Mutating a minibinder against a DinB-like protein

The starting design was a helical minibinder of 69 residues, which sat with its third helix, its fourth helix and the loop between them against a DinB-like domain-containing protein from Sphingobacteriaceae. All structures and binding outcomes described here were computed, not measured.

Target sequence: MCMEISTNNIVAQVKEQLLDRFVTSGAHVDLFDAIHGLSWEQAGQKNETFPYNIWQLTEHIRISQFDILEFCRNPSYRSPDWPSGYWPKQSSPKNSLEWKQTQDKIREDHQAFIELIRESMEIFKRFDHGTGQSVFNEALLILDHNAYHVGQIVLIRKVNGWWH

Starting binder sequence: SELERLAQRVEDLWERAGARIAAAIGMDDDLAFVRQLLRRRNGSEKSLEGFAEFLDRFEAALEEYEASQ

This is the structural model for those sequences.
Amino acid sequence: MCMEISTNNIVAQVKEQLLDRFVTSGAHVDLFDAIHGLSWEQAGQKNETFPYNIWQLTEHIRISQFDILEFCRNPSYRSPDWPSGYWPKQSSPKNSLEWKQTQDKIREDHQAFIELIRESMEIFKRFDHGTGQSVFNEALLILDHNAYHVGQIVLIRKVNGWWH
Amino acid sequence: SELERLAQRVEDLWERAGARIAAAIGMDDDLAFVRQLLRRRNGSEKSLEGFAEFLDRFEAALEEYEASQ
């Protein structure tokens, strides 16, 4: 009884801190801070020294977050073909609407993952359809992967004089 | 199975290289990603070909790196 109550309290605290990290910026800028104020032309601008532009990196974040979300919540989900399915087919957005759609989809899926965390009774429980993965592990993967590529986005902006 | 062989291969290569060496040869993100996807063991035939091709390229680059040290 006492140990189970203490364990449930710790799990609740970890869950609360995980949710807070998804809702607020941590120690670093988040994706939306990193892309704030960019036009669709800037996002699609080619970089001579790095193989991806900001839109390609933002799309990679979108596709990867969706992939992780669906893996968690849909036992029948099949991952896209690697590597081509984790990157956009085109090199730049077609217009400002497509750039906005990338951002909107990321927001939608980010919120859906927050709700998945909130609704999960046991964030450490391994999925029956996985090989050791849990909501907790996949949440950390989203945060880790996003931070990695946001760092690349900020660097590209600094190199181009777009970071103020 | 092929998935199981590739999953073991990526873990062996990860143990040899680690994140620092994978980054030094410019392949750390792809290696980490392939590792995560192989751990799911739900890849398509097309993904298996991509994983195998990537791991071949990574091992060749790792051997060049190790030879230069």
């Amino acid at each position: 009884m006492c140990m189970e109550i203490s364990t449930n309290n710790i799990v609740a605290q970890v869950k609360e801190q995980l949710l807070d990290r998804f809702v607020t910026s941590g120690a670093h800028v988040d994706l939306f801070d990193a892309i704030h104020g960019l036009s669709w032309e800037q996002a699609g601008q080619k970089n001579e020294t790095f193989p991806y532009n900001i839109w390609q990196l933002t799309e990679h974040i979108r596709i990867s977050q969706f992939d992780i979300l669906e893996f968690c919540r849909n036992p029948s989900y099949r991952s896209p073909d690697w590597p081509s399915g984790y990157w956009p087919k085109q090199s730049s957005p077609k217009n400002s609407l497509e750039w906005k759609q990338t951002q909107d989809k990321i927001r939608e899926d980010h919120q859906a993952f927050i709700e998945l965390i909130r609704e999960s009774m046991e964030i450490f429980k391994r999925f029956d359809h996985g090989t050791g993965q849990s909501v907790f592990n996949e949440a950390l993967l989203i945060l880790d992967h996003n931070a990695y590529h946001v760092g690349q986005i900020v660097l590209i902006r600094k190199v181009n004089g777009w970071w103020h | 199975s092929e998935l199981e062989r590739l999953a073991q291969r990526v873990e062996d290569l990860w143990e040899r290289a680690g994140a620092r060496i994978a980054a030094a040869i410019g392949m750390d993100d792809d290696l980490a990603f392939v590792r995560q996807l192989l751990r799911r063991r739900n890849g398509s035939e097309k993904s298996l070909e991509g994983f195998a091709e990537f791991l071949d390229r990574f091992e060749a680059a790792l051997e060049e790196y190790e030879a230069s040290q």

The binder's Asp30, Val34, Leu37, Phe51 and Phe54 gathered around the target's Trp82. Early in the third helix, binder Asp28 and Asp29 met target Tyr148, while from the loop, binder Arg40 reached target Asp67 and Glu138. Every mutation below was in the binder, and each trial was built on and compared with the baseline, meaning the best design up to that point.

Trial 1 combined Q36R and R41V. Gln36 had rested against target Leu141, and Arg41, in the loop, against target Thr131. The pair ranked far worse, and the binder could not be placed reliably. A charge beside a leucine may have been unwelcome, or valine too short to replace arginine, but the two effects could not be separated.

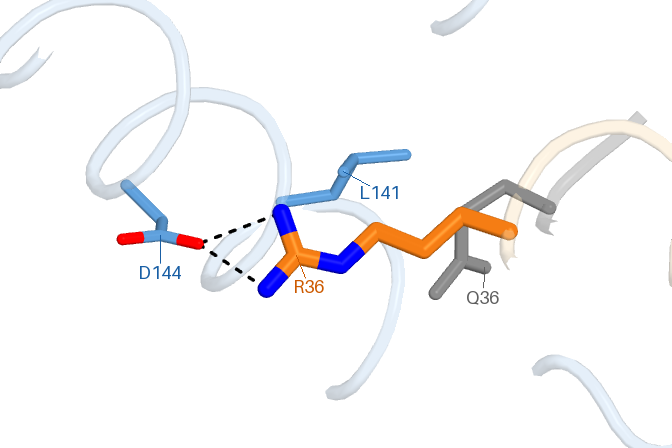
Q36R near target Leu141 and Asp144, with the old side chain gray, the new one orange and target residues blue. These views use one predicted model apiece and draw its polar contacts as dashes; a bond that most other predictions lack is treated as absent in the text.

Trial 2 was R40K. Besides its salt bridges to target Asp67 and Glu138, Arg40 lay against the target's Phe71 and hydrogen bonded to its Ser79. The mutation was predicted to impair binding severely, and gave no dependable bound structure. Lysine keeps the charge, so the site probably also needs arginine's flat guanidinium group, which can donate hydrogen bonds in several directions.

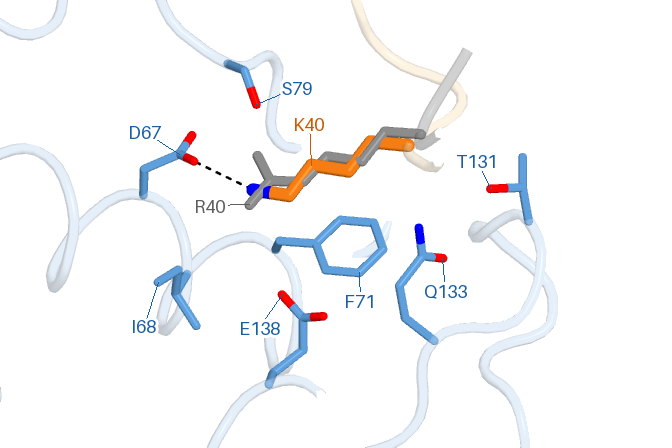
R40K among target Asp67, Phe71, Ser79 and Glu138.

In trial 3, D30G removed a third-helix side chain that touched target Trp82. It ranked worse, with the binder's position left uncertain. Glycine offers nothing to pack with and tends to loosen helices, and either could have contributed.

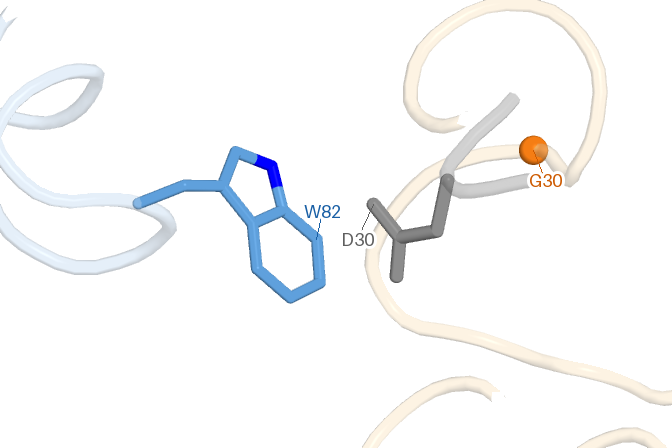
D30G beside target Trp82, with the variant overlaid on the earlier design's pose.

Trial 4 made G43V in the loop, where Gly43 had no consistent contact with the target. The modelled interface improved greatly, and this became the baseline. Val43 itself only grazed target Arg78, but binder Asn42 now packed against that residue, and binder Arg41 gained a hydrogen bond to the backbone of target Gly130. Valine likely helped indirectly, by restricting a flexible loop and positioning its neighbours.

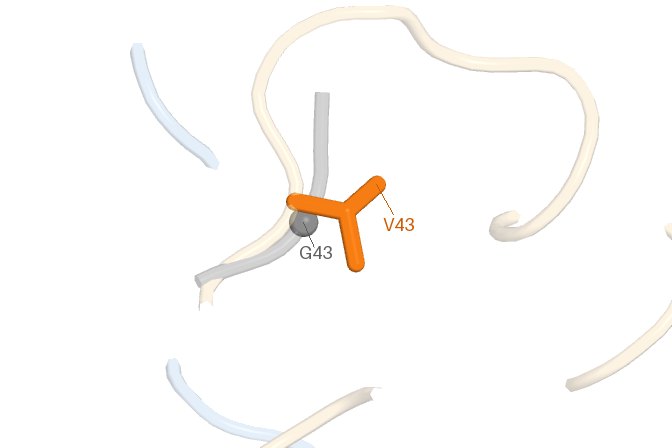
G43V, with no target residue near enough to be drawn.

Trial 5 tried S47Y in the fourth helix, where Ser47 hydrogen bonded to the backbone of target Trp82. This ranked far worse, and no trustworthy placement emerged. A serine so close to the target's main chain probably occupies a space too tight for an aromatic ring.

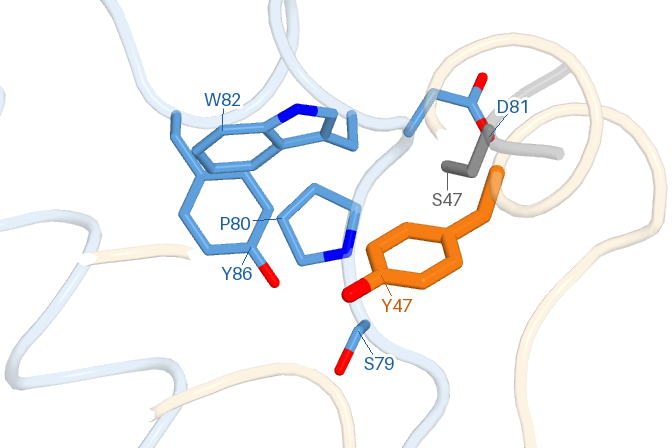
S47Y beside target Pro80, Asp81, Trp82 and Tyr86.

Trial 6 paired D28W with G50I. Asp28 had hydrogen bonded to target Tyr148, and Gly50, in the fourth helix, had just brushed target Trp82. Predicted binding fell sharply, leaving no clear bound arrangement. Losing the hydrogen bond and crowding the target's tryptophan are both plausible causes, but neither mutation was tested alone.

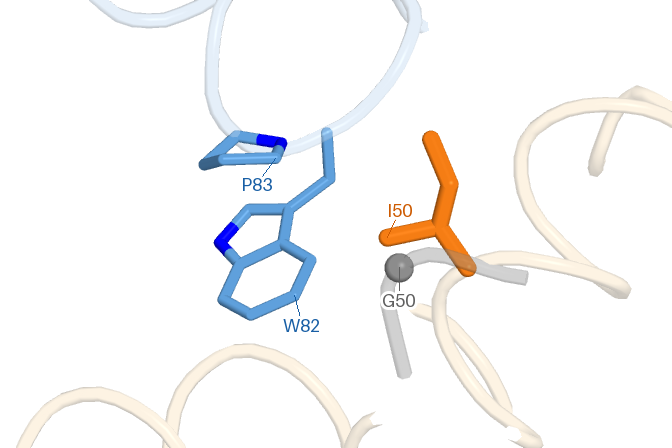
G50I next to target Trp82 and Pro83.

Trial 7, L37S, replaced a third-helix leucine nestled against target Trp82 and Tyr86. The modelled interface deteriorated badly, to the point that its contacts could not be read reliably. A small polar serine presumably could not supply the hydrophobic surface that those rings had rested on.

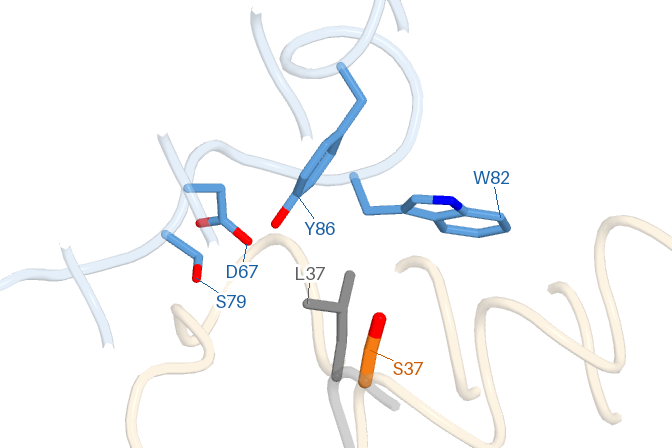
L37S with target Asp67, Ser79, Trp82 and Tyr86.

Trial 8 introduced F33T and K46F. Phe33, in the third helix, had touched target His60, Trp82, Tyr86 and His145, while Lys46, in the fourth, lay against target Asp81. The variant ranked worse. Phe46 kept the lysine's contact and binder Asn42 gained a hydrogen bond to target Ser79, but Thr33 only skimmed target Trp82. Lost reach at position 33 is a reasonable explanation, though K46F may share the blame.

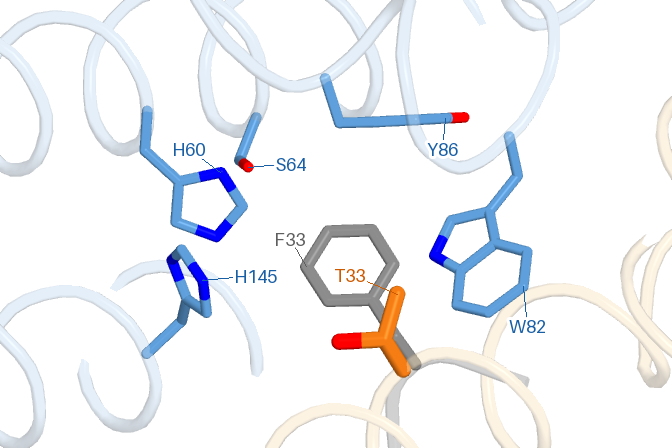
F33T among target His60, Trp82, Tyr86 and His145.

Trial 9 was D29T, at an aspartate that leaned on target Tyr148 in the baseline. It was predicted to impair binding. Thr29 formed a hydrogen bond to that tyrosine, but binder Asp28 lost its own, so the mutation seems to have traded an existing bond for a less useful one.

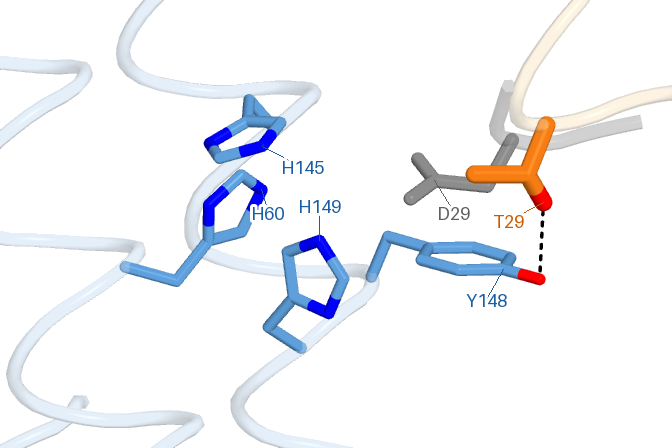
D29T near target His60, His145, Tyr148 and His149.

In trial 10, E45K reversed a charge at the start of the fourth helix, where Glu45 made glancing contact with target Arg78. The result ranked worse. Lys45 found no regular partner on the target. So small a contact explains little, although attraction to the arginine may have turned into repulsion.

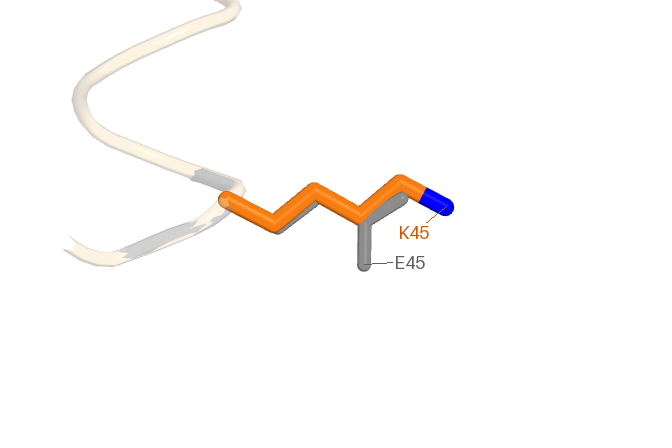
E45K, with no target residue within drawing distance.

Trial 11 made R41Q. Arg41 then lay against target His129 and Thr131 and hydrogen bonded to the backbone of target Gly130. The modelled interface deteriorated. Gln41 kept that bond and touched target His129 and Gly130, but no longer Thr131. Arginine's length may have mattered, as may its charge near target Asp128.

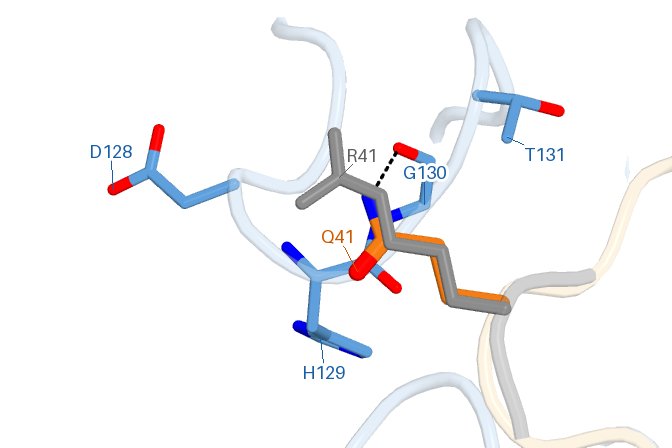
R41Q alongside target Asp128, His129, Gly130 and Thr131.

Trial 12, L37Y, returned to the leucine that contacted target Trp82 and Tyr86. It ranked far worse and yielded no convincing complex. Taken with L37S, this suggests a snug hydrophobic space that serine underfills and tyrosine overfills.

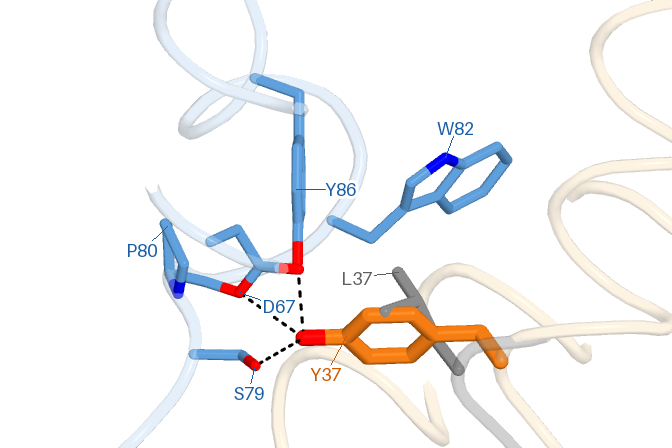
L37Y with target Asp67, Pro80, Trp82 and Tyr86.

Trial 13 combined F33Q and G50A. Phe33 sat against target His60, Trp82, Tyr86 and His145, and Gly50 scarcely reached target Trp82. Together the mutations were predicted to improve binding, and both joined G43V in the baseline. Gln33 hydrogen bonded to target Trp82 while packing against it and Tyr86, and Ala50 settled against the same tryptophan. Binder Asn42 gained a hydrogen bond to target Ser79, while binder Arg41 lost its bond to target Gly130. Glutamine may reach where threonine could not, and alanine may fit where isoleucine was too bulky, but neither mutation can be credited alone.

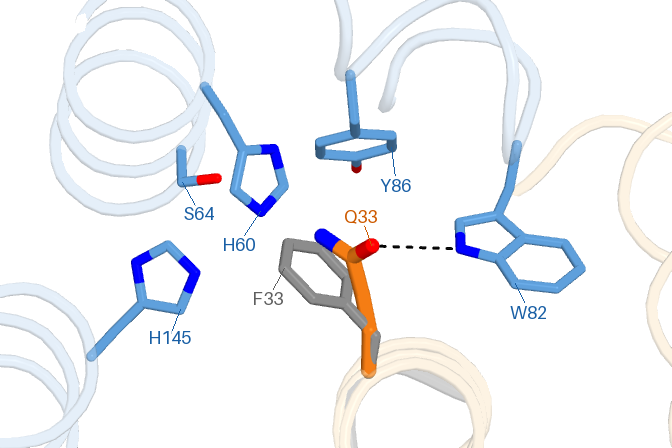
F33Q among target His60, Trp82, Tyr86 and His145.

Trial 14 brought together R40W and F51R. Arg40 still engaged target Asp67, Phe71, Ser79 and Glu138, and Phe51, in the fourth helix, pressed against target Trp82. The variant ranked far worse, with its binding mode unresolved. Either change could plausibly have done this, since one removed the charge behind the salt bridges and the other put a charge into a hydrophobic cluster.

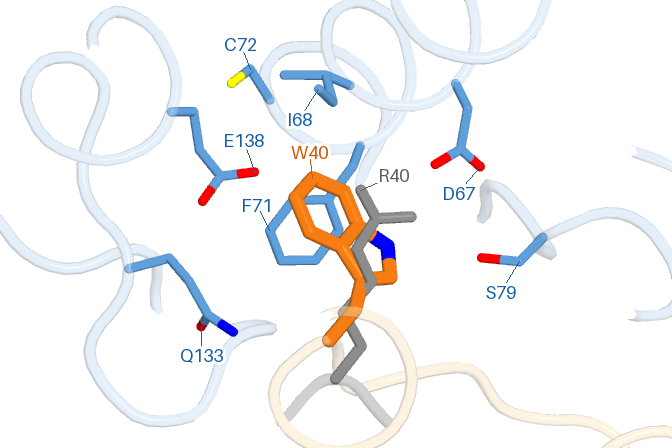
R40W near target Asp67, Phe71, Ser79 and Glu138, with the variant overlaid on the earlier design's pose.

Trial 15 tested D29H, where Asp29 still rested on target Tyr148. The modelled interface improved, and the mutation was carried into the baseline. His29 kept that contact, hydrogen bonded to target His60, His145 and His149, and also packed against His60 and His149. An imidazole ring can donate and accept hydrogen bonds and offers a flat face, which probably suits this histidine cluster better than aspartate or threonine does. That apparently outweighed binder Asn42 losing its hydrogen bonds to target Ser79.

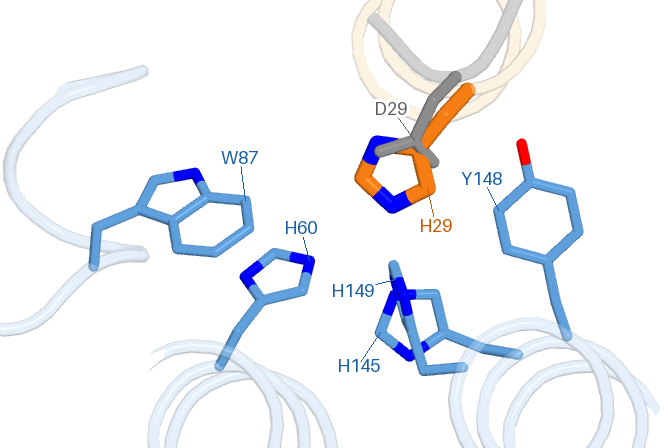
D29H among target His60, Trp87, His145, Tyr148 and His149.

Trial 16 was S44L, at a loop serine that hydrogen bonded to target Asp81. It was predicted to impair binding greatly. Leu44 touched the aspartate without bonding to it, and the binder shifted. Binder Asp30 came away from target Trp82, and binder Arg39 lost its backbone hydrogen bond to target Gln133. A bulky, greasy group against a carboxylate likely pushed the interface out of register.

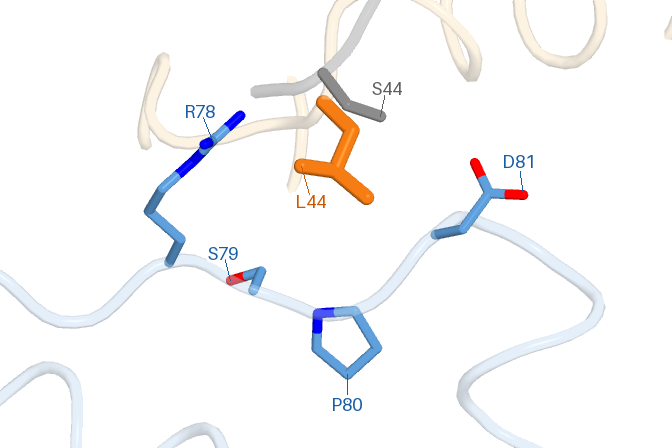
S44L beside target Arg78, Ser79, Pro80 and Asp81.

The best design overall was the one from trial 15, carrying D29H, F33Q, G43V and G50A. It ranked far better than the start, and its interface was predicted with confidence.

Final binder sequence: SELERLAQRVEDLWERAGARIAAAIGMDHDLAQVRQLLRRRNVSEKSLEAFAEFLDRFEAALEEYEASQ

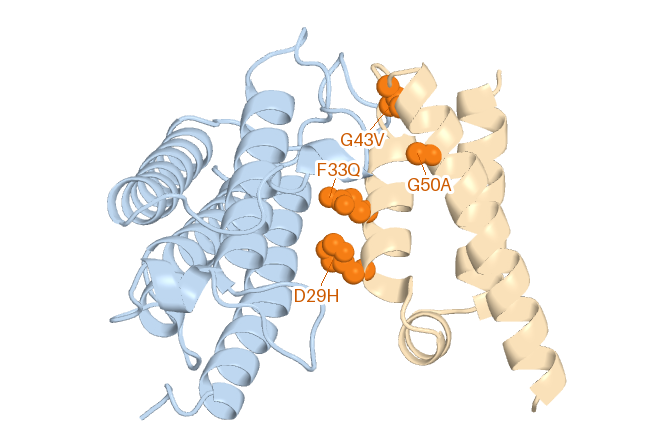
The whole final complex, with the target pale blue, the binder pale orange and side chains that differ from the start as orange spheres.

For this target, the predictions favored a close fit around its Trp82, supplied by binder Asp30, Val34, Leu37, Phe51 and Phe54, with Gln33 and Ala50 favored as a pair. They also favored binder Arg40 facing target Asp67 and Phe71, and binder His29 in the target's histidine cluster, with binder Asp28 bonded to target Tyr148. In and around the binder's loop, they preferred arginine at 41, valine over glycine at 43, glutamate over lysine at 45, and small hydrogen-bonding serines at 44 and 47.

The changes to avoid, on the same predictions, were bulky side chains at binder positions 44 and 47, a small polar or large aromatic residue at 37, glycine at 30, threonine at 29, and even a replacement as conservative as lysine at 40.